# Shaping a nanobody for a microcompartment shell protein

The target is a bacterial protein of the EutN/CcmL family, whose members help build microcompartment shells. The binding site consists mostly of strands and loops, combining a hydrophobic patch with an exposed strand edge.

Target sequence: MFLAKVLGSMVSTQKDKNLVGLKMLVVQPVNVETLQPEGKPLIAVDSVGAGEGSVVMVVTGSSARNTTLTRSAPTDATIVAIVDNVEVAGRMVYKGNAGL

Starting nanobody (VHH): QVQLVESGGGVVQTGDSLMLSCTVSGHIFRKNDAGWFRQTPRKQREFVAAISSTGVLKIYGNSVKGRFTVSRDNAKNMVYLRMNSLKPEDTAVYFCAVIVPRKDDGGPLAPHFYWGQGTQVTVSS

Predicted structure:
């Protein structure tokens, strides 16, 4: 699992039938200690209704490759929780207050 | 083959503390992240807390606001949830989970969760 910040929804000018019914968000991986951006943004399936600016828990899987989604987004990632607090080595490094 | 068994649930009063334990049999625990979820009737499971395989990273849901602490003992294959300042809203069935990356050849995009059977926590006003 890793932490990321939701940057926004995925906007497509093309309606991909394989993406219908899937909620897709653009997430920026963050360093767990600093919450600064770390690595490239990616597309994740949202299973929890996360909003822009939320800190989220993302789990990657070695799921079967989805060739439709790999062209527009890496879809191995799923948002499984909205994170309110993060603790690293006994130190609280993030305390969310947005509540959405 | 993999079994998760929660314990430590019960009936307590508002403001009390309680410690839940989960024993994980099998060989998947030490290499994987673990966590706690809870469920009330008519609602989907709610995320409570998660802990990385090393125990260094701990993540908490918005409903616990620093009242709960997750920990693990990799030598004993156990994950714990210490719950302080309990409120009636914390009444639920608590499930431990081990979160395993999805296999390369599997179906949906969701990760694999191994779940325990749950332990009831009831907080009286």
């Amino acid at each position: 699992m890793f932490l990321a910040k939701v940057l926004g929804s995925m906007v497509s000018t093309q309606k991909d039938k394989n993406l219908v019914g899937l909620k897709m968000l653009v997430v920026q991986p963050v360093n767990v200690e600093t919450l600064q951006p770390e690595g490239k943004p990616l597309i994740a399936v949202d299973s929890v209704g996360a909003g822009e600016g939320s800190v989220v828990m993302v789990v990657t899987g070695s799921s079967a490759r989805n060739t439709t989604l790999t062209r527009s987004a890496p879809t191995d990632a799923t948002i499984v929780a909205i994170v309110d607090n993060v603790e690293v080595a006994g130190r609280m490094v993030y305390k969310g207050n947005a509540g959405l | 083959q993999v079994q998760l068994v929660e314990s430590g649930g019960g009936v307590v009063q508002t403001g009390d503390s309680l410690m839940l334990s989960c024993t994980v049999s099998g060989h998947i625990f030490r290499k994987n992240d673990a966590g706690w979820f809870r469920q009330t009737p008519r609602k989907q499971r709610e995320f409570v807390a998660a802990i990385s395989s090393t125990g260094v990273l701990k993540i908490y849901g918005n409903s616990v606001k620093g009242r709960f602490t997750v920990s693990r003992d990799n030598a004993k294959n156990m994950v714990y949830l210490r719950m302080n300042s309990l409120k009636p809203e914390d009444t639920a069935v608590y499930f431990c989970a081990v979160i395993v990356p999805r296999k390369d050849d599997g179906g949906p995009l969701a990760p694999h969760f191994y779940w325990g059977q749950g332990t009831q926590v009831t907080v009286s006003s």

All structures and binding outcomes here are computed predictions, not measurements. Numbering is sequential along each chain and follows no antibody scheme.

At the start, the binder's CDR2 and adjoining framework form backbone hydrogen bonds with target Asp84, Asn85, Glu87 and Ala89. Binder Phe47, Ala50 and Ile59 cover the hydrophobic patch around target Met57. Each step makes substitutions in the binder, working from the best design so far.

## Step 1

True or false: Pro101→Gly + Lys103→Tyr would outperform the starting design in binding?

False, the two are predicted to roughly tie, and the start is kept. These CDR3 positions give up faint contacts with target Thr60 and Ser62, which probably contribute little. The pose shifts, and binder Asp33 loses its hydrogen bond to target Met1.

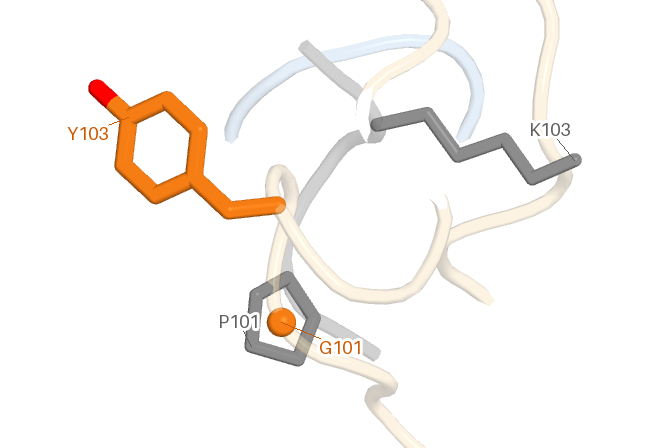
Pro101→Gly + Lys103→Tyr, with the old binder laid onto the new pose, old side chains gray and new ones orange; target residues, otherwise blue, are too distant to appear. Here and below, any dashes link polar atoms that lie close in one sampled model; the text follows the consensus of the predictions, so the two can differ.

## Step 2

Tighter or looser binding after Ile59→Val + Gly106→Tyr?

Far tighter in the prediction, and both are carried forward. In CDR2, Ile59 lies against target Met1, Leu3, Met57 and Val83; valine, one carbon smaller, meets target Val83 and Val86. Binder Leu57, Leu109 and Pro111 gain contacts with target Met1, Asp76 and Thr78, respectively. CDR3 position 106 has no lasting contact before or after, so better seating around valine is a plausible, though not isolated, cause.

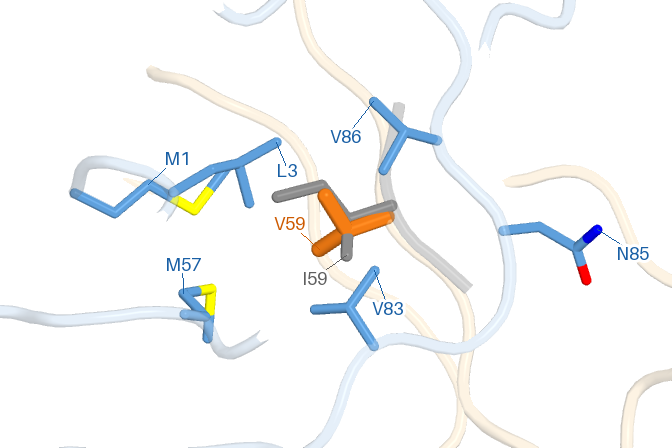
Ile59→Val among target Met1, Leu3, Met57, Val83 and Val86.

## Step 3

Consider Val59→Ile + Pro101→Gly. Does it raise, lower or preserve binding?

It sharply lowers predicted binding and is discarded. Isoleucine recovers its former hydrophobic partners, but binder Lys58 loses its salt bridge to target Glu87. Gly101 only brushes the target. Touching more residues need not mean fitting better: the extra carbon may disturb the neighbouring strand pairing.

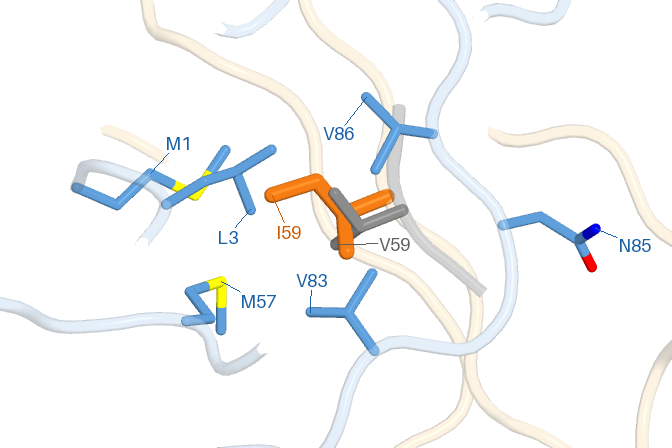
Val59→Ile beside target Met1, Leu3, Met57 and Val83.

## Step 4

True or false: Val59→Asp + Pro108→Leu weakens the binder?

True, predicted binding is much weaker, and neither is kept. Beforehand, binder Val59 rests on target Val83 and Val86, while Pro108 in CDR3 grazes target Asn18. The variant cannot be placed reliably, so its contacts are unknown. Burying a carboxylate among hydrophobic side chains is a likely penalty.

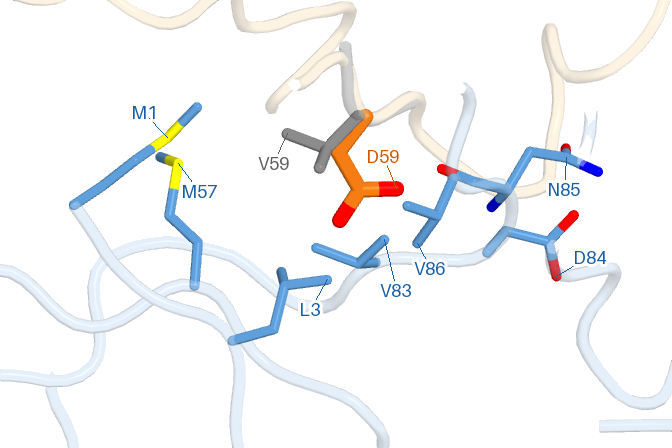
Val59→Asp laid onto the earlier pose, near target Met1, Val83 and Val86.

## Step 5

Is the Val59→Ile + Pro108→Ile variant a stronger or weaker binder than the best design so far?

A far weaker one, as modelled, so it is dropped. No dependable pose shows what replaces the valine's packing or the proline's light contact. Isoleucine at binder position 59 has now accompanied large losses with different partners, making it the likelier cause.

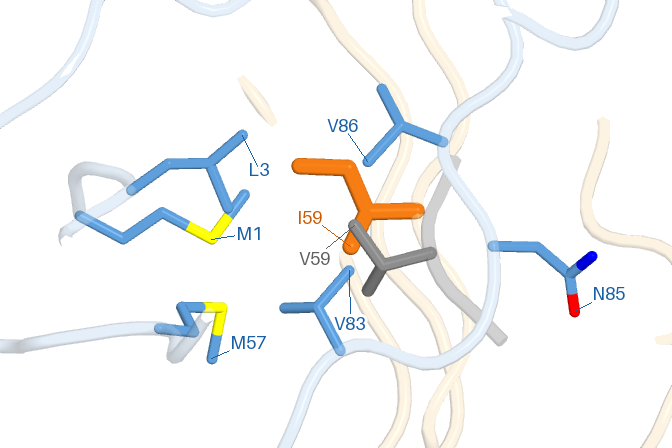
Val59→Ile with target Met1, Met57, Val83 and Val86.

## Step 6

How does Leu57→Val + Asp104→Leu affect the bound state?

It is predicted to be destabilised, and the pair is set aside. In CDR2, Leu57 reaches target Met1, Leu3 and Val32, whereas the shorter valine reaches only Val32. In CDR3, Leu104 lacks aspartate's glancing contacts with target Ser63 and Arg65. The pose moves and the salt bridge to target Glu87 breaks, possibly because hydrophobic support is lost.

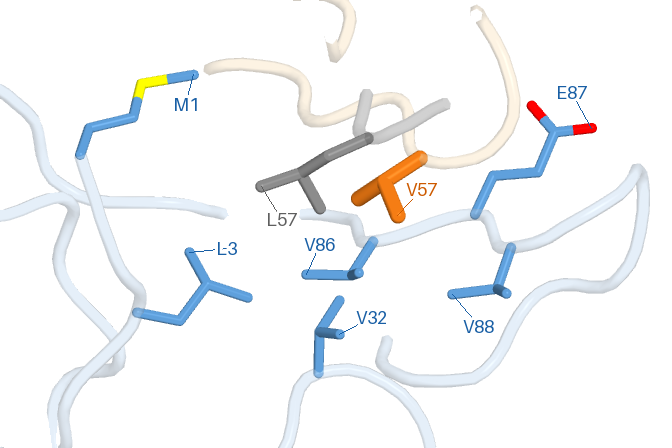
Leu57→Val near target Met1, Leu3 and Val32.

## Step 7

True or false: Lys58→Ala + Ala110→Leu would outperform the best design so far?

True, it is predicted to bind better, and both are adopted. Ala58 in CDR2 gives up the salt bridge to target Glu87 but keeps the backbone hydrogen bond, and binder Tyr60 now packs and hydrogen-bonds with that glutamate. In CDR3, position 110 goes from skimming target Thr78 to resting on target Val45. Either substitution could supply the gain, which comes despite some lost packing elsewhere.

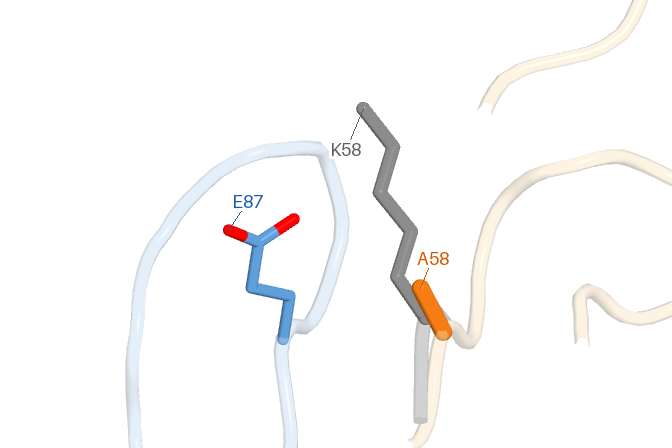
Lys58→Ala beside target Glu87.

## Step 8

Is binding tighter or looser after Ser52→Asp + Pro108→Ile?

Tighter, by prediction, and both are carried forward. In CDR2, Asp52 settles against target Met1, which serine scarcely reaches. CDR3 position 108 moves from target Leu22 to Thr75. Binder Lys103 gains a salt bridge with target Asp76, and binder Leu109 replaces Ile99 against target Val59. This suggests a better seated CDR3, although the credit cannot be divided.

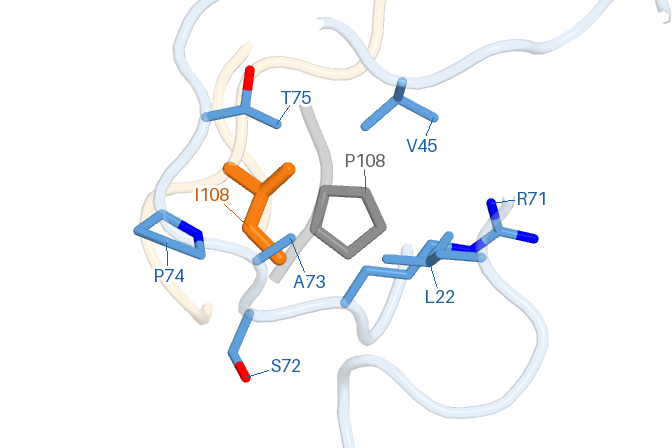
Pro108→Ile near target Leu22, Val45 and Thr75.

## Step 9

Does Val100→Thr + Tyr106→Trp raise, lower or preserve binding?

It lowers computed binding, so neither stays. CDR3 position 100 has no persistent contact either way, and both aromatic side chains lie against target Asn18. Binder Leu109 loses contact with target Val59, hinting at an indirect effect on loop shape.

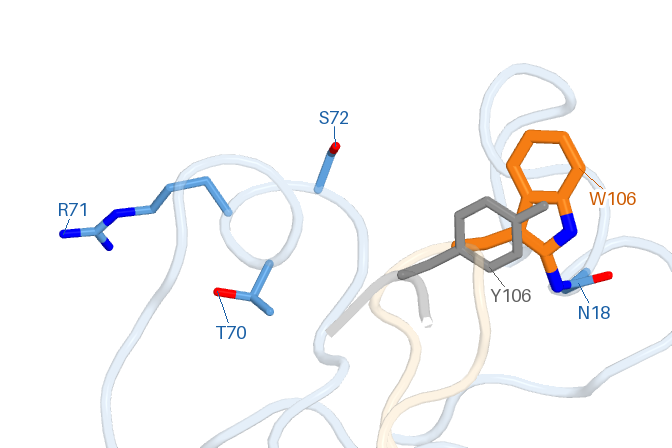
Tyr106→Trp near target Asn18, Thr70, Arg71 and Ser72.

## Step 10

True or false: Val59→Ile + Tyr106→Ser makes a weaker binder?

True, a much weaker one is predicted, and it is discarded. Binder Val59 had contacted target Met1 and Val83, and binder Tyr106 target Asn18; the variant has no trustworthy placement. Crowding in CDR2 and losing the aromatic ring in CDR3 could both contribute.

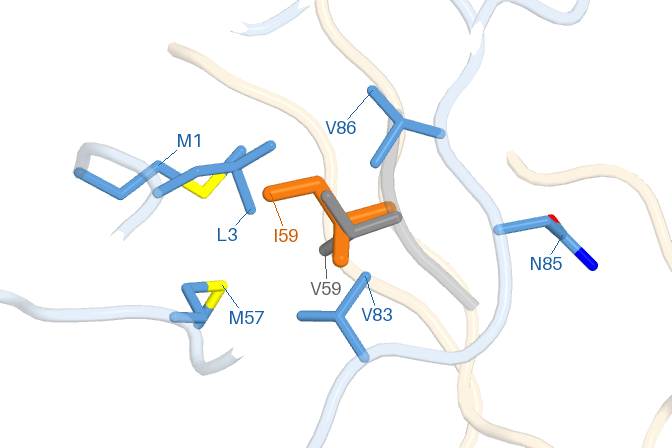
Val59→Ile amid target Met1, Leu3, Met57 and Val83.

## Step 11

Which better describes the Asp104→Arg + Leu110→Phe variant, stronger or weaker?

Neither; predicted binding is about equal, and the best design so far stands. CDR3 position 104 has no stable contact with either charge. Phe110 leans on target Leu22 where leucine only grazes target Thr78, yet the pair brings no clear benefit.

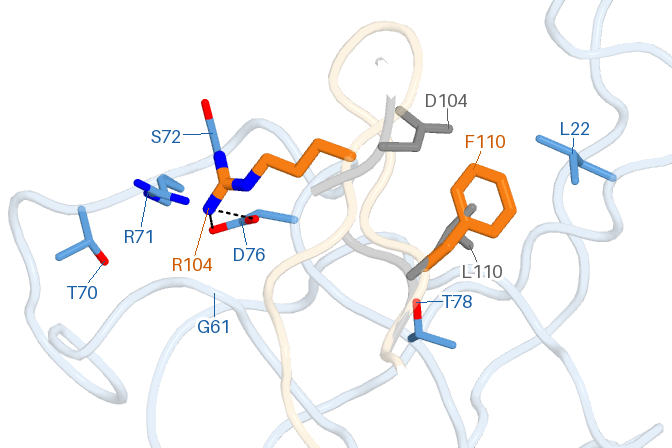
Asp104→Arg + Leu110→Phe with target Leu22, Asp76 and Thr78.

## Step 12

What does Ala58→Tyr + Ile108→Tyr do to the bound state?

The modelled complex is greatly destabilised, and both are dropped. Binder Ala58 had paired with the backbone of target Glu87, and binder Ile108 had touched target Thr75. Bulky rings may fit poorly at either place, but the variant's pose is too uncertain to tell.

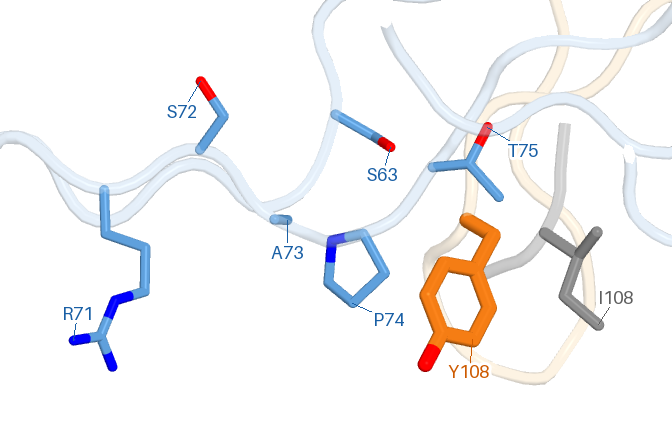
Ile108→Tyr near target Ala73, Pro74 and Thr75.

## Step 13

True or false: Ala50→Arg + Pro101→Asp would outperform the best design so far?

False, it is predicted to bind far worse and is not kept. Ala50 in CDR2 sits on target Met57, and Pro101 in CDR3 on target Val59. No reliable pose emerges after the change, plausibly because both substitutions bring charge to hydrophobic surface.

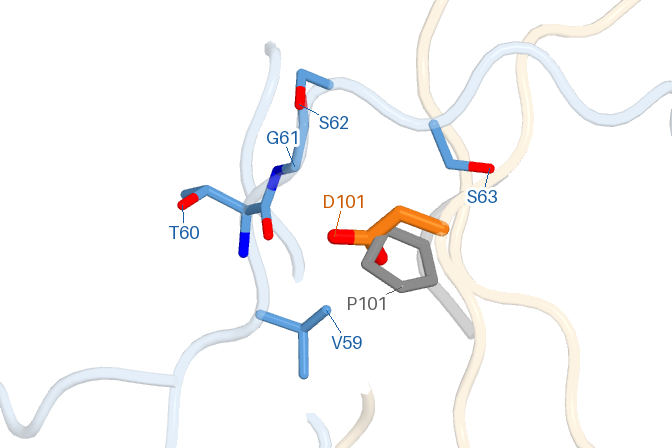
Pro101→Asp laid onto the earlier pose, near target Val59, Thr60 and Gly61.

## Step 14

Tighter or looser after Val59→Ile + Lys103→Tyr?

Much looser, as computed, so neither is adopted. Binder position 59 keeps target Val83 but trades Met1 for Met57. In CDR3, Tyr103 replaces the salt bridge to target Asp76 with a hydrogen bond and packing on target Gly61 and Asp76. The lost charge pair may matter, but isoleucine is again a suspect.

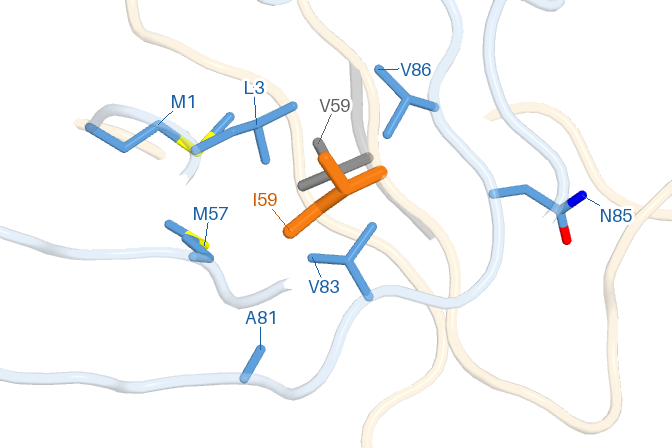
Val59→Ile beside target Met1, Met57, Ala81 and Val83.

## Step 15

Consider Asp33→Tyr + Arg102→Gly. Is binding raised, lowered or preserved?

Predicted binding falls steeply, and the pair is rejected. Asp33 in CDR1 hydrogen-bonds to the backbone of target Met1 and touches target Met57, while Arg102 in CDR3 has no steady partner. The variant cannot be positioned with confidence. Tyrosine may crowd the site, and glycine may loosen the loop.

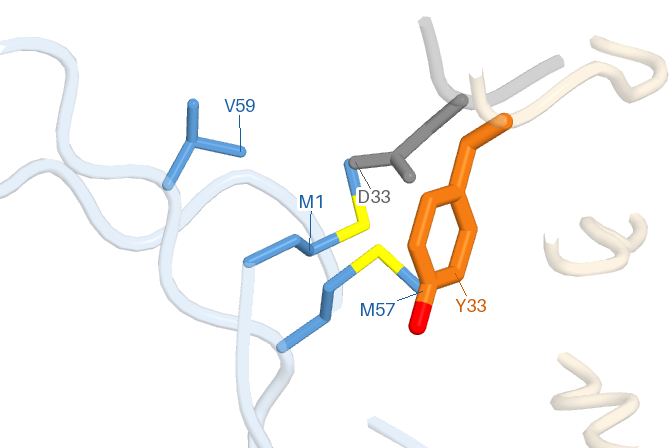
Asp33→Tyr beside target Met1, Met57 and Val59.

## Step 16

True or false: Val59→Thr + Pro101→Gly weakens binding?

True, by a large predicted margin, so neither is retained. Threonine, valine-shaped but polar, keeps target Val83 and loses target Met1. Gly101 merely skims target Val59, where proline packs. The pose shifts, and binder Leu109 loses its contact with target Val59 and its hydrogen bond to target Thr78. Reduced hydrophobic packing at both positions may be responsible.

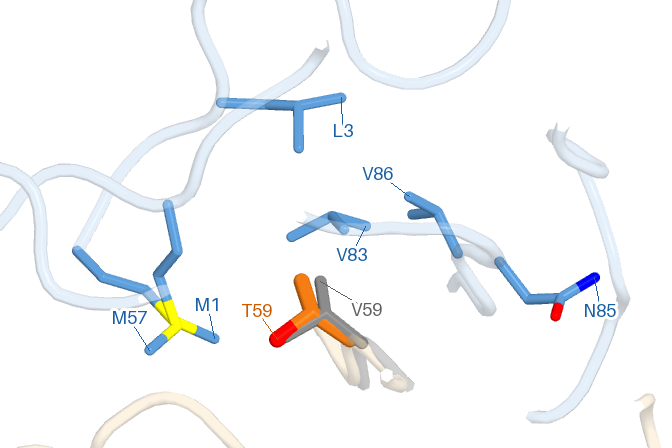
Val59→Thr near target Met1, Val83 and Val86.

## Step 17

Does Asp52→Asn + Pro101→Arg give a stronger binder or a weaker one?

A far weaker one is predicted, and it is dropped. Asn52 still contacts target Met1, but Arg101 leaves target Val59 for Gly61 and a hydrogen bond to the Thr60 backbone. The pose changes, separating binder Lys103 from target Asp76 and binder Leu109 from target Val59. The new bond apparently cannot offset this.

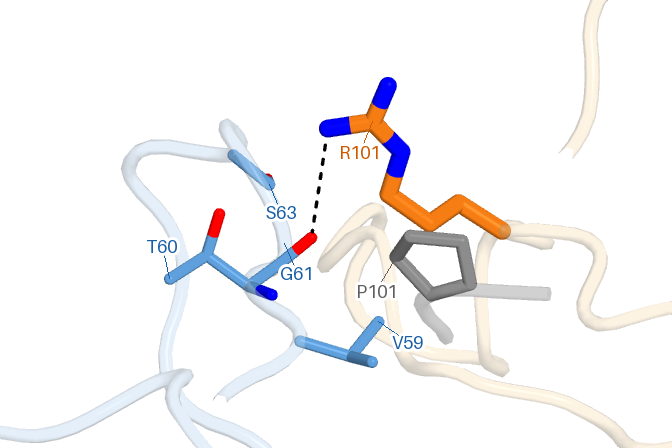
Pro101→Arg near target Val59, Thr60 and Gly61.

## What does this target want from a binder?

The best design overall comes from step 8 and carries Ser52→Asp + Lys58→Ala + Ile59→Val + Gly106→Tyr + Pro108→Ile + Ala110→Leu. It is predicted to bind far better than the start, with moderate confidence in its interface.

Final sequence: QVQLVESGGGVVQTGDSLMLSCTVSGHIFRKNDAGWFRQTPRKQREFVAAIDSTGVLAVYGNSVKGRFTVSRDNAKNMVYLRMNSLKPEDTAVYFCAVIVPRKDDYGILLPHFYWGQGTQVTVSS

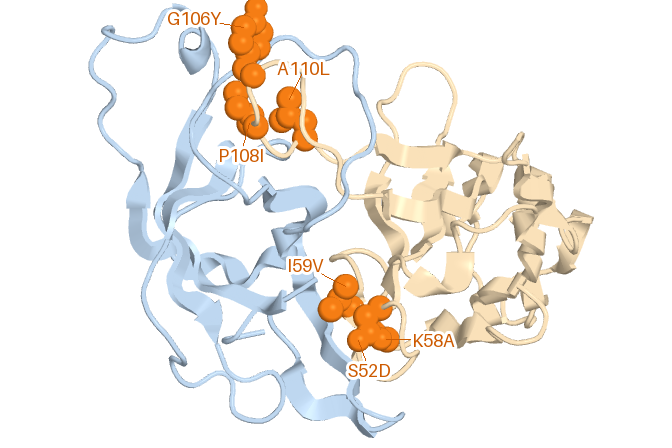
The final complex, with the target pale blue, the binder pale orange and side chains that differ from the start as orange spheres.

The predictions favor backbone pairing of binder Val56, Ala58 and Tyr60 with the target edge from Asp84 to Ala89, where a salt bridge to Glu87 appears dispensable. Beside it, they favor a small hydrophobic valine at binder position 59 and the longer leucine at 57, with binder Asp33, Ala50 and Asp52 fitted around target Met1 and Met57.

In CDR3, they favor nonpolar Pro101, Leu109 and Pro111 over target Val59, Ile108 against target Thr75, Tyr106 on target Asn18, and a positive Lys103 facing target Asp76. Binder positions 104 and 110 look more tolerant.

Because substitutions come in pairs, individual preferences remain inferences. The most consistent warning is against isoleucine or polar residues at binder position 59. The predictions also argue against charge at binder positions 50 and 101, and bulky rings at 33, 58 and 108.